# Fitting a nanobody to a Salegentibacter SRPBCC protein

A tryptophan on a helix of this SRPBCC family protein from Salegentibacter offers its broad ring to a binder, with more aromatic side chains and several acidic ones nearby. Our binder is a nanobody, which we change one mutant at a time. All structures and effects here are computed predictions, not measurements.

Target sequence: MESIEHVNYIKAPIAKVYKTLTTKEGLGNVWTKKLKVKPEIGFVNEFDFDEGYITKFKVIELIENNKIVWECIASDEEWVGTKVSFGLSEKDNVTTVTLKHYYWRERTGFYRWCNYNWAMFLYRLKTYIEN

Starting nanobody: QVQLVETGGGLVQPGGSLKLSCAASGSISSFYAVGWYRQAPGKQRELVATMRPSGSTYSEDSVKGRFTISRDNAKNTVYLQMNSLKPEDTAVYYCNARDPFFDGSDYWGQGTQVTVSS

This is the structural model for those sequences.
Amino acid sequence: MESIEHVNYIKAPIAKVYKTLTTKEGLGNVWTKKLKVKPEIGFVNEFDFDEGYITKFKVIELIENNKIVWECIASDEEWVGTKVSFGLSEKDNVTTVTLKHYYWRERTGFYRWCNYNWAMFLYRLKTYIEN
Amino acid sequence: QVQLVETGGGLVQPGGSLKLSCAASGSISSFYAVGWYRQAPGKQRELVATMRPSGSTYSEDSVKGRFTISRDNAKNTVYLQMNSLKPEDTAVYYCNARDPFFDGSDYWGQGTQVTVSS
């Protein structure tokens, strides 16, 4: 089982970062314009990529201002059964975001391409929150 | 900067087959999702088939088992094999390519006419 891992540093309070990663408004400005998101364990977040293709992430863990875990239940075949986690910590008014996308079956070309794009996701997150 | 050009449309009898091609000019990542849409006269454009970067495909129920999407990344070309054609498949067919990780980066072709008639 393979894992994509990134770390990011955002000059903002942890509560703002957590809110951005758990709400329709936050993720709507960072990822997709069409989405359904609620910060509730068991809720199925939906992200629409404009082709009627919806990626579905079940929220499986939420610890306020600390941890968010999603399980992919519908998407590209390589994503189904994988998990995305955001670990949050704050020091000196800087929030560290640790992203993991784990339980990949193998390191495919698509895996490597997603690795690049998860870094871009974190860049967009930082840019959105700090501006 | 990137252009998609569809070819392979035409007139065919019911039960016949056609293979549509979509050639991309310029740099399209092999990891873009690709798809075929169609628009019949007086109708909204509708999804026909898509292929995700992983190679996974989806087809609308009305064409499932009859239409197959494929791609050749070396030739920068996407295909739609259309078998057992019916009059209701008559439409302009459009090729589409999009970034599957972020929305807002769609490319569309100009379309190719498919007419199924005796």

Numbering runs sequentially along each chain, without an antibody scheme, and substitutions are always in the nanobody. That tryptophan is the target's Trp113, initially touched by the nanobody's Phe31 in CDR1 and Pro100 and Phe101 in CDR3.

## 1. Is the Phe102Asn/Asp103Ile mutant a stronger binder than the starting design?

Prediction: No, far weaker.

In CDR3, Phe102 rests against the target's Trp31, Met120 and Phe121, while Asp103 hydrogen-bonds to the backbone of target Lys33. The mutant has no reliable docked position. Small, polar asparagine probably suits that greasy patch poorly, but either substitution could be responsible.

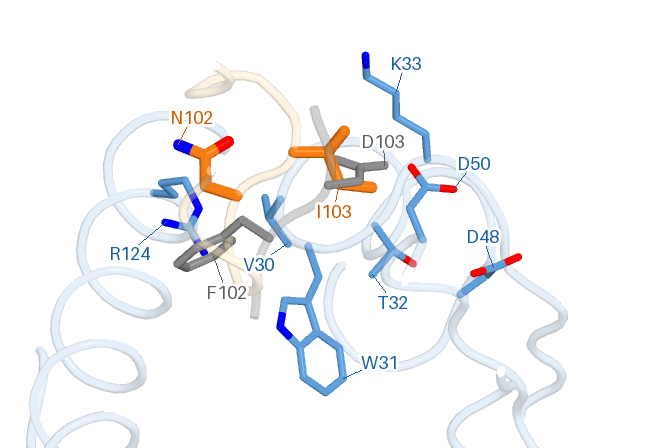
Phe102Asn and Asp103Ile near target Trp31, Lys33 and Arg124, with old side chains gray, new ones orange and target residues blue. Throughout, dashed lines are the polar contacts of just the one model drawn; the discussion ignores those that don't recur across predictions.

## 2. What happens to binding with Phe31Met and Ala33Ile?

Prediction: It gets weaker.

The nanobody's Phe31 lies against target Gly109, Phe110 and Trp113, while Ala33, also in CDR1, has no consistent partner. The mutant's placement is uncertain, so contacts cannot tell us whether the lost ring or the added bulk matters more.

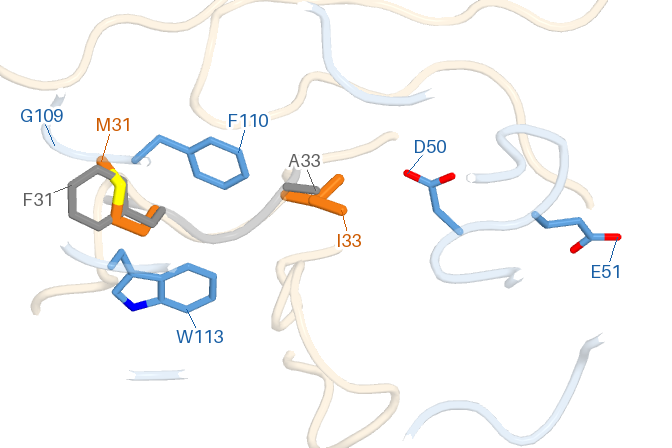
Phe31Met and Ala33Ile with target Glu51, Phe110 and Trp113.

## 3. Could Tyr58Asn and Asp106Arg weaken the interaction?

Prediction: Unlikely; they should strengthen it.

In CDR2, Tyr58 had no stable contact, whereas Asn58 hydrogen-bonds with target Tyr53 and the backbone of Glu51. In CDR3, Asp106 grazed the target's Asp50, acid against acid; Arg106 forms salt bridges with Asp50 and Glu51. The framework's Tyr37 also gains a hydrogen bond to Glu51. Both substitutions plausibly help, and both carry forward.

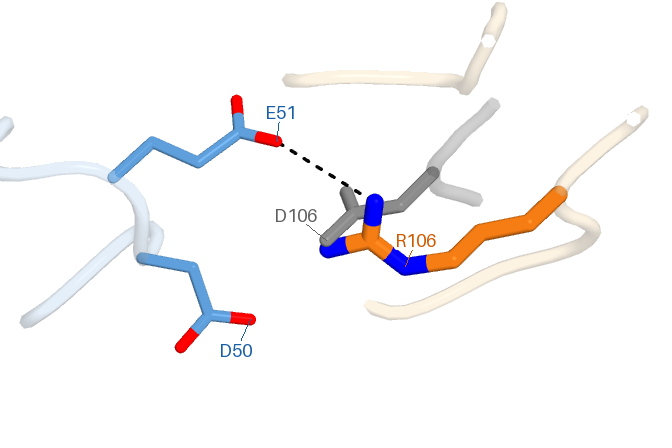
Asp106Arg beside target Asp50 and Glu51.

## 4. Do Arg52Lys and Asp103Ser reduce affinity?

Prediction: Yes, affinity seems to fall below that of the best design so far.

Arg52 in CDR2 lies against target Tyr53 and forms a salt bridge with Asp76. Lysine keeps the charge but only skims them, perhaps for want of arginine's broad, flat tip. Ser103 removes a like charge near target Asp50 but loosens contact with Lys33.

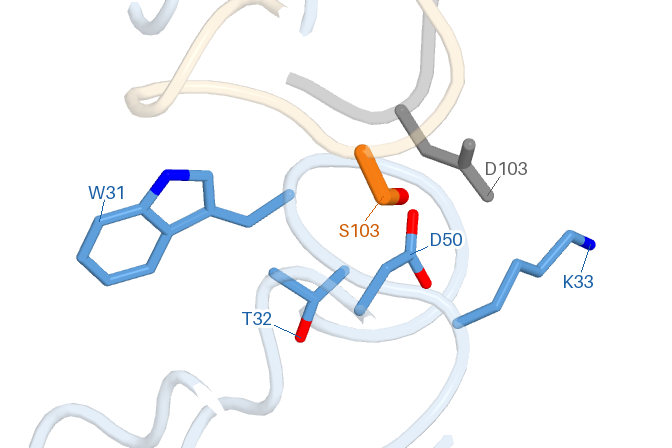
Asp103Ser near target Trp31, Thr32, Lys33 and Asp50.

## 5. Would Pro53Asp and Asp99Thr be worth keeping?

Prediction: No, binding declines sharply.

CDR2's Pro53 sits against target Trp113, while CDR3's Asp99 just brushes Trp113 and Asn117. No dependable arrangement emerges for the mutant. Replacing a rigid, nonpolar ring with a charge beside tryptophan may be costly, though Thr99 could contribute.

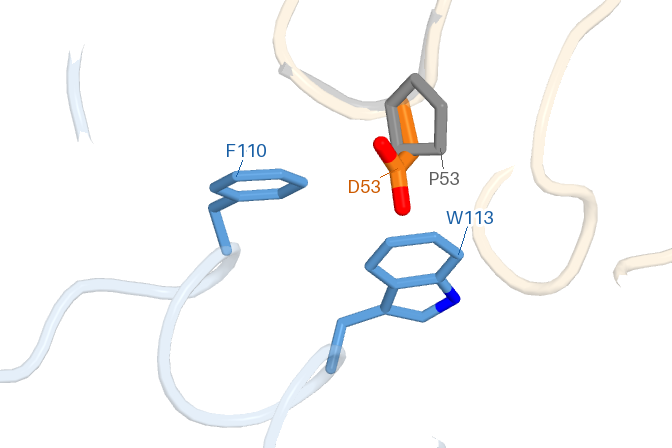
Pro53Asp, laid onto the earlier design's pose, beside target Phe110 and Trp113.

## 6. What affinity change is expected from Met51Phe and Asp99Tyr?

Prediction: An increase.

Tyr99 makes firm contact where aspartate scarcely reached, nestling against target Trp113 and Asn117 and hydrogen-bonding to the latter. A ring with a polar tip seems well matched to this aromatic and amide pair. In CDR2, Phe51 only grazes target Tyr53, as methionine did. Both substitutions carry forward.

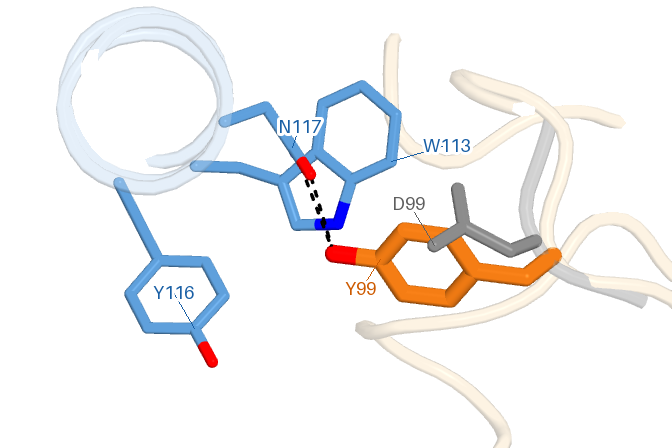
Asp99Tyr with target Trp113, Tyr116 and Asn117.

## 7. Is the Ile28Pro/Thr57Ile mutant a stronger binder than the best design so far?

Prediction: Yes, stronger.

Position 28 in CDR1 has no regular target contact either way, and position 57 in CDR2 still just brushes target Tyr53. The nanobody's Asp103 no longer sits close to target Asp50, but the contacts offer no clear explanation. Both substitutions stay.

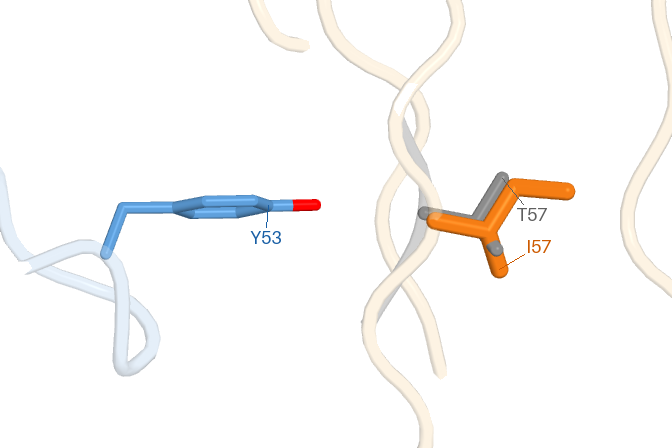
Thr57Ile near target Tyr53.

## 8. What happens to binding with Arg52Gln and Tyr99Gln?

Prediction: It gets much weaker.

Neutral Gln52 still touches target Tyr53 but loses the salt bridge to Asp76. Gln99 keeps contact with target Trp113 but lets go of Asn117. The nanobody shifts, and its Phe31 loses a backbone hydrogen bond to Trp113. Either substitution could drive the decline.

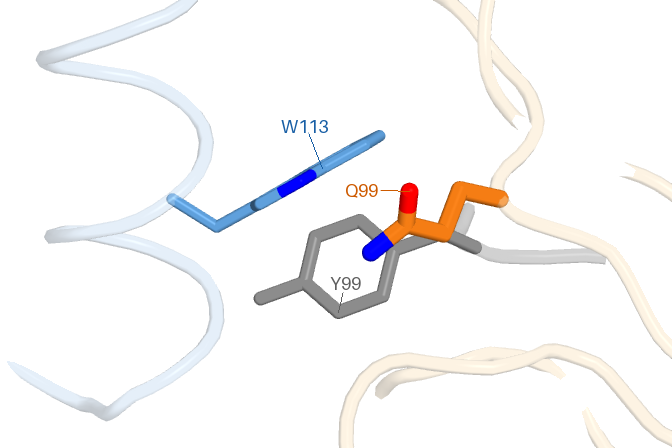
Tyr99Gln near target Trp113, with the old binder laid onto the new pose.

## 9. Could Phe31Met and Arg98Lys weaken the interaction?

Prediction: Unlikely; it should stay similar.

Met31 preserves both the backbone hydrogen bond and the packing with target Trp113. This hints that Ala33Ile was the trouble in mutant 2, although the design has since changed. In CDR3, Arg98 bonds to the backbone of target Phe49 and pairs with Glu51; Lys98 pairs with Asp50 instead, so a positive charge still meets an acid. Neither substitution is adopted.

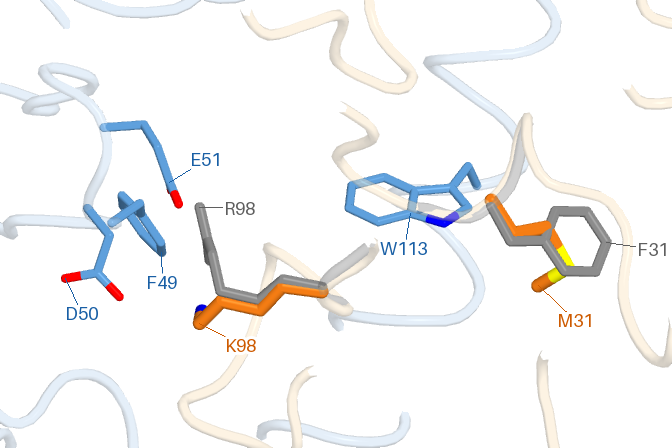
Arg98Lys and Phe31Met with target Phe49, Asp50, Glu51 and Trp113.

## 10. Do Pro53Ala and Tyr99Phe reduce affinity?

Prediction: Yes, it seems to drop steeply.

Ala53 still touches target Trp113 and also meets Phe110, but lacks proline's rigidity. Phe99, without the hydroxyl, loses the hydrogen bond to target Asn117 and makes only glancing contact there and at Trp113. New CDR1 contacts with target Tyr116 apparently fail to compensate.

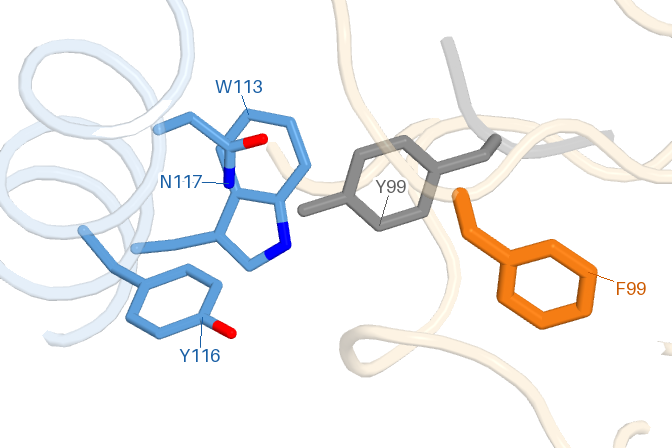
Tyr99Phe beside target Trp113, Tyr116 and Asn117.

## 11. Would Asn96Gln and Tyr99Phe be worth keeping?

Prediction: No, binding declines.

Position 96 in CDR3 only skims target Glu51 with either amide. This time Phe99 stays snug against target Trp113 and Asn117, but again lacks the hydrogen bond. The shared loss suggests that tyrosine's hydroxyl matters, although neither mutant tests it alone.

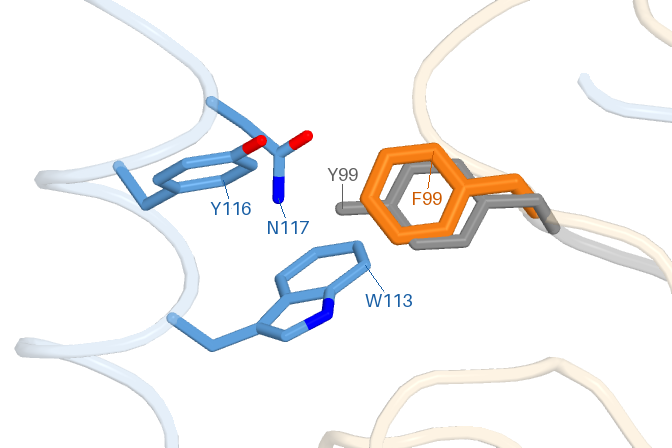
Tyr99Phe with target Trp113, Tyr116 and Asn117.

## 12. What affinity change is expected from Ser54Val?

Prediction: A large decrease.

Ser54 in CDR2 hydrogen-bonds to target Asp76 and tucks against Phe110. With valine, the nanobody cannot be placed with confidence. The spot probably needs a small, polar side chain, and valine is both bulkier and unable to supply that bond.

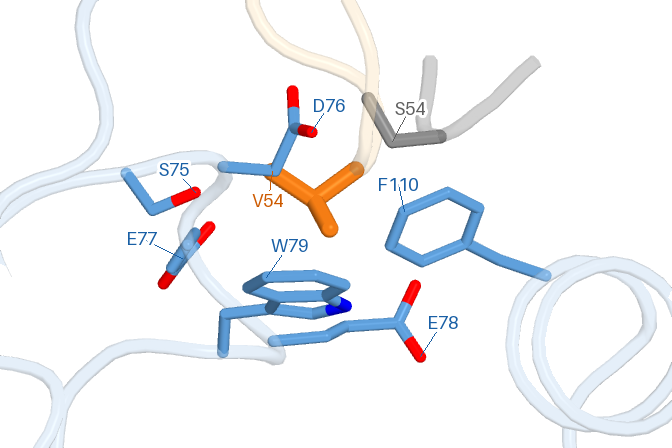
Ser54Val, laid onto the earlier design's pose, near target Asp76, Glu78 and Phe110.

## 13. Is the Thr50Asn/Arg98His mutant a stronger binder than the best design so far?

Prediction: No, much weaker.

In CDR2, Asn50 retains threonine's hydrogen bond to target Tyr53 but loses its contact with Glu51. His98, shorter than arginine and mostly neutral, gives up the bonds to target Phe49 and Glu51 and leans on Tyr53. Given that lysine was tolerated, losing the charge is a plausible cause, though Asn50 may share the blame.

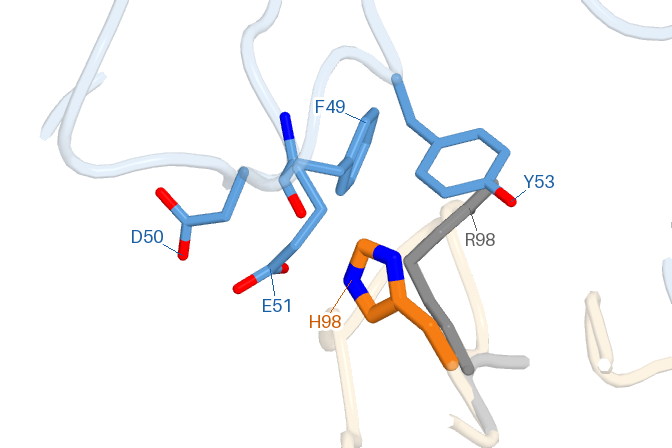
Arg98His near target Phe49, Asp50, Glu51 and Tyr53, with the old binder laid onto the new pose.

## 14. What happens to binding with Phe51Met?

Prediction: It improves.

Phe51 has no lasting target contact by now, and the restored methionine only brushes target Tyr53. The benefit may be indirect: the nanobody's neighboring Thr50 gains a backbone hydrogen bond to Tyr53, though some packing elsewhere is lost. This also suggests that Tyr99 drove the gain in mutant 6. Met51 carries forward.

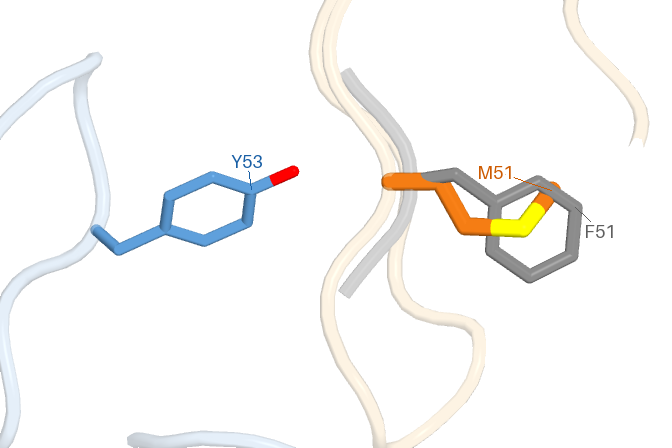
Phe51Met near target Tyr53.

## 15. Could Arg106Pro weaken the interaction?

Prediction: Yes, it likely does.

Arg106 forms a salt bridge with target Glu51, whereas proline finds no steady partner. The nanobody's Leu47 and Thr50 also lose contact with Glu51. Arginine's charge and reach probably help hold this region together, though proline may also distort the loop.

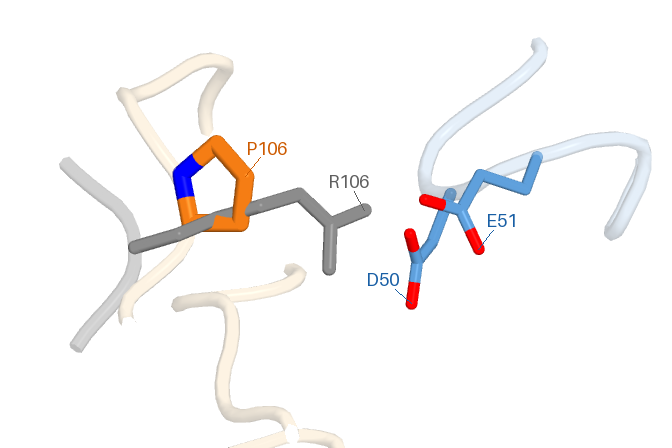
Arg106Pro beside target Asp50 and Glu51.

## 16. Does Ile57Val reduce affinity?

Prediction: No, it seems steady.

Both side chains merely graze target Tyr53, so isoleucine's extra carbon appears to do little at the interface. The best design so far keeps Ile57.

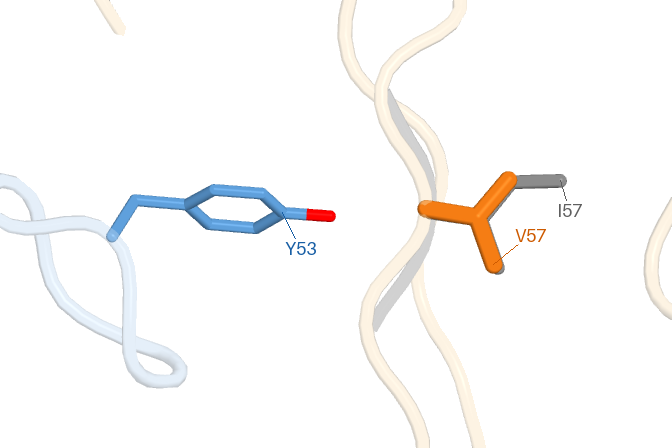
Ile57Val near target Tyr53.

## 17. Would Ser54Lys be worth keeping?

Prediction: No, binding declines greatly.

Lysine gains a salt bridge to target Glu78 but abandons serine's contacts with Asp76 and Phe110. The nanobody shifts, loosening its hold on target Glu51 and losing Phe31's backbone bond to Trp113. As with valine, a larger side chain seems a poor substitute for serine's compact hydroxyl.

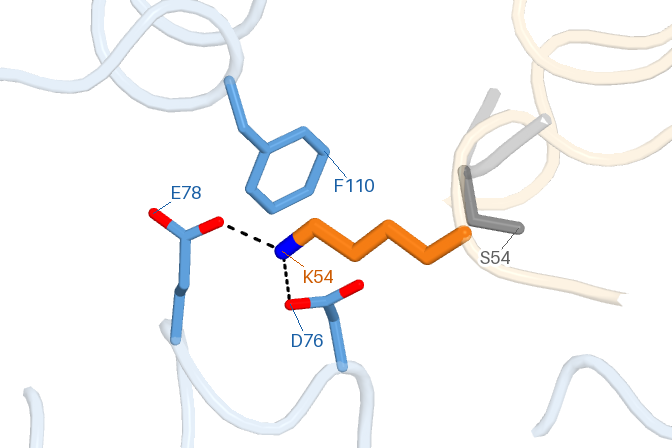
Ser54Lys near target Asp76, Glu78 and Phe110, with the old binder laid onto the new pose.

## What this target wants

The best design overall is mutant 14, which carries Ile28Pro, Thr57Ile, Tyr58Asn, Asp99Tyr and Asp106Arg. It is predicted to bind far better than the start, with a confidently modelled interface.

Final nanobody: QVQLVETGGGLVQPGGSLKLSCAASGSPSSFYAVGWYRQAPGKQRELVATMRPSGSINSEDSVKGRFTISRDNAKNTVYLQMNSLKPEDTAVYYCNARYPFFDGSRYWGQGTQVTVSS

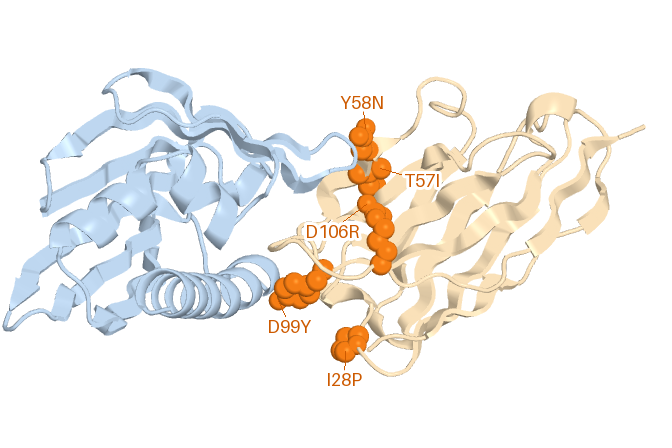
The final complex, with the target pale blue, the binder pale orange and side chains that differ from the start as orange spheres.

On the target's aromatic surface, the predictions favor rings: Pro53 and Pro100 against Trp113, Phe101 among Trp31, Trp79 and Trp118, and Phe102 against Met120 and Phe121. Position 99 does best with tyrosine, which both covers Trp113 and hydrogen-bonds to Asn117.

Around the target's acids, they favor positive charge at nanobody positions 98 and 106 for Asp50 and Glu51, and Arg52 with a small, polar Ser54 for Asp76. Thr50 and Asn58 supply hydrogen bonds to target Tyr53. There appears to be some latitude for methionine at 31, valine at 57 and lysine at 98.

The predictions argue against larger side chains at 54, phenylalanine at 51 and proline at 106. Less certainly, because these substitutions came in pairs, they discourage replacing Arg52, Pro53 or Phe102, enlarging Ala33, or removing the charge at 98 or the hydroxyl at 99.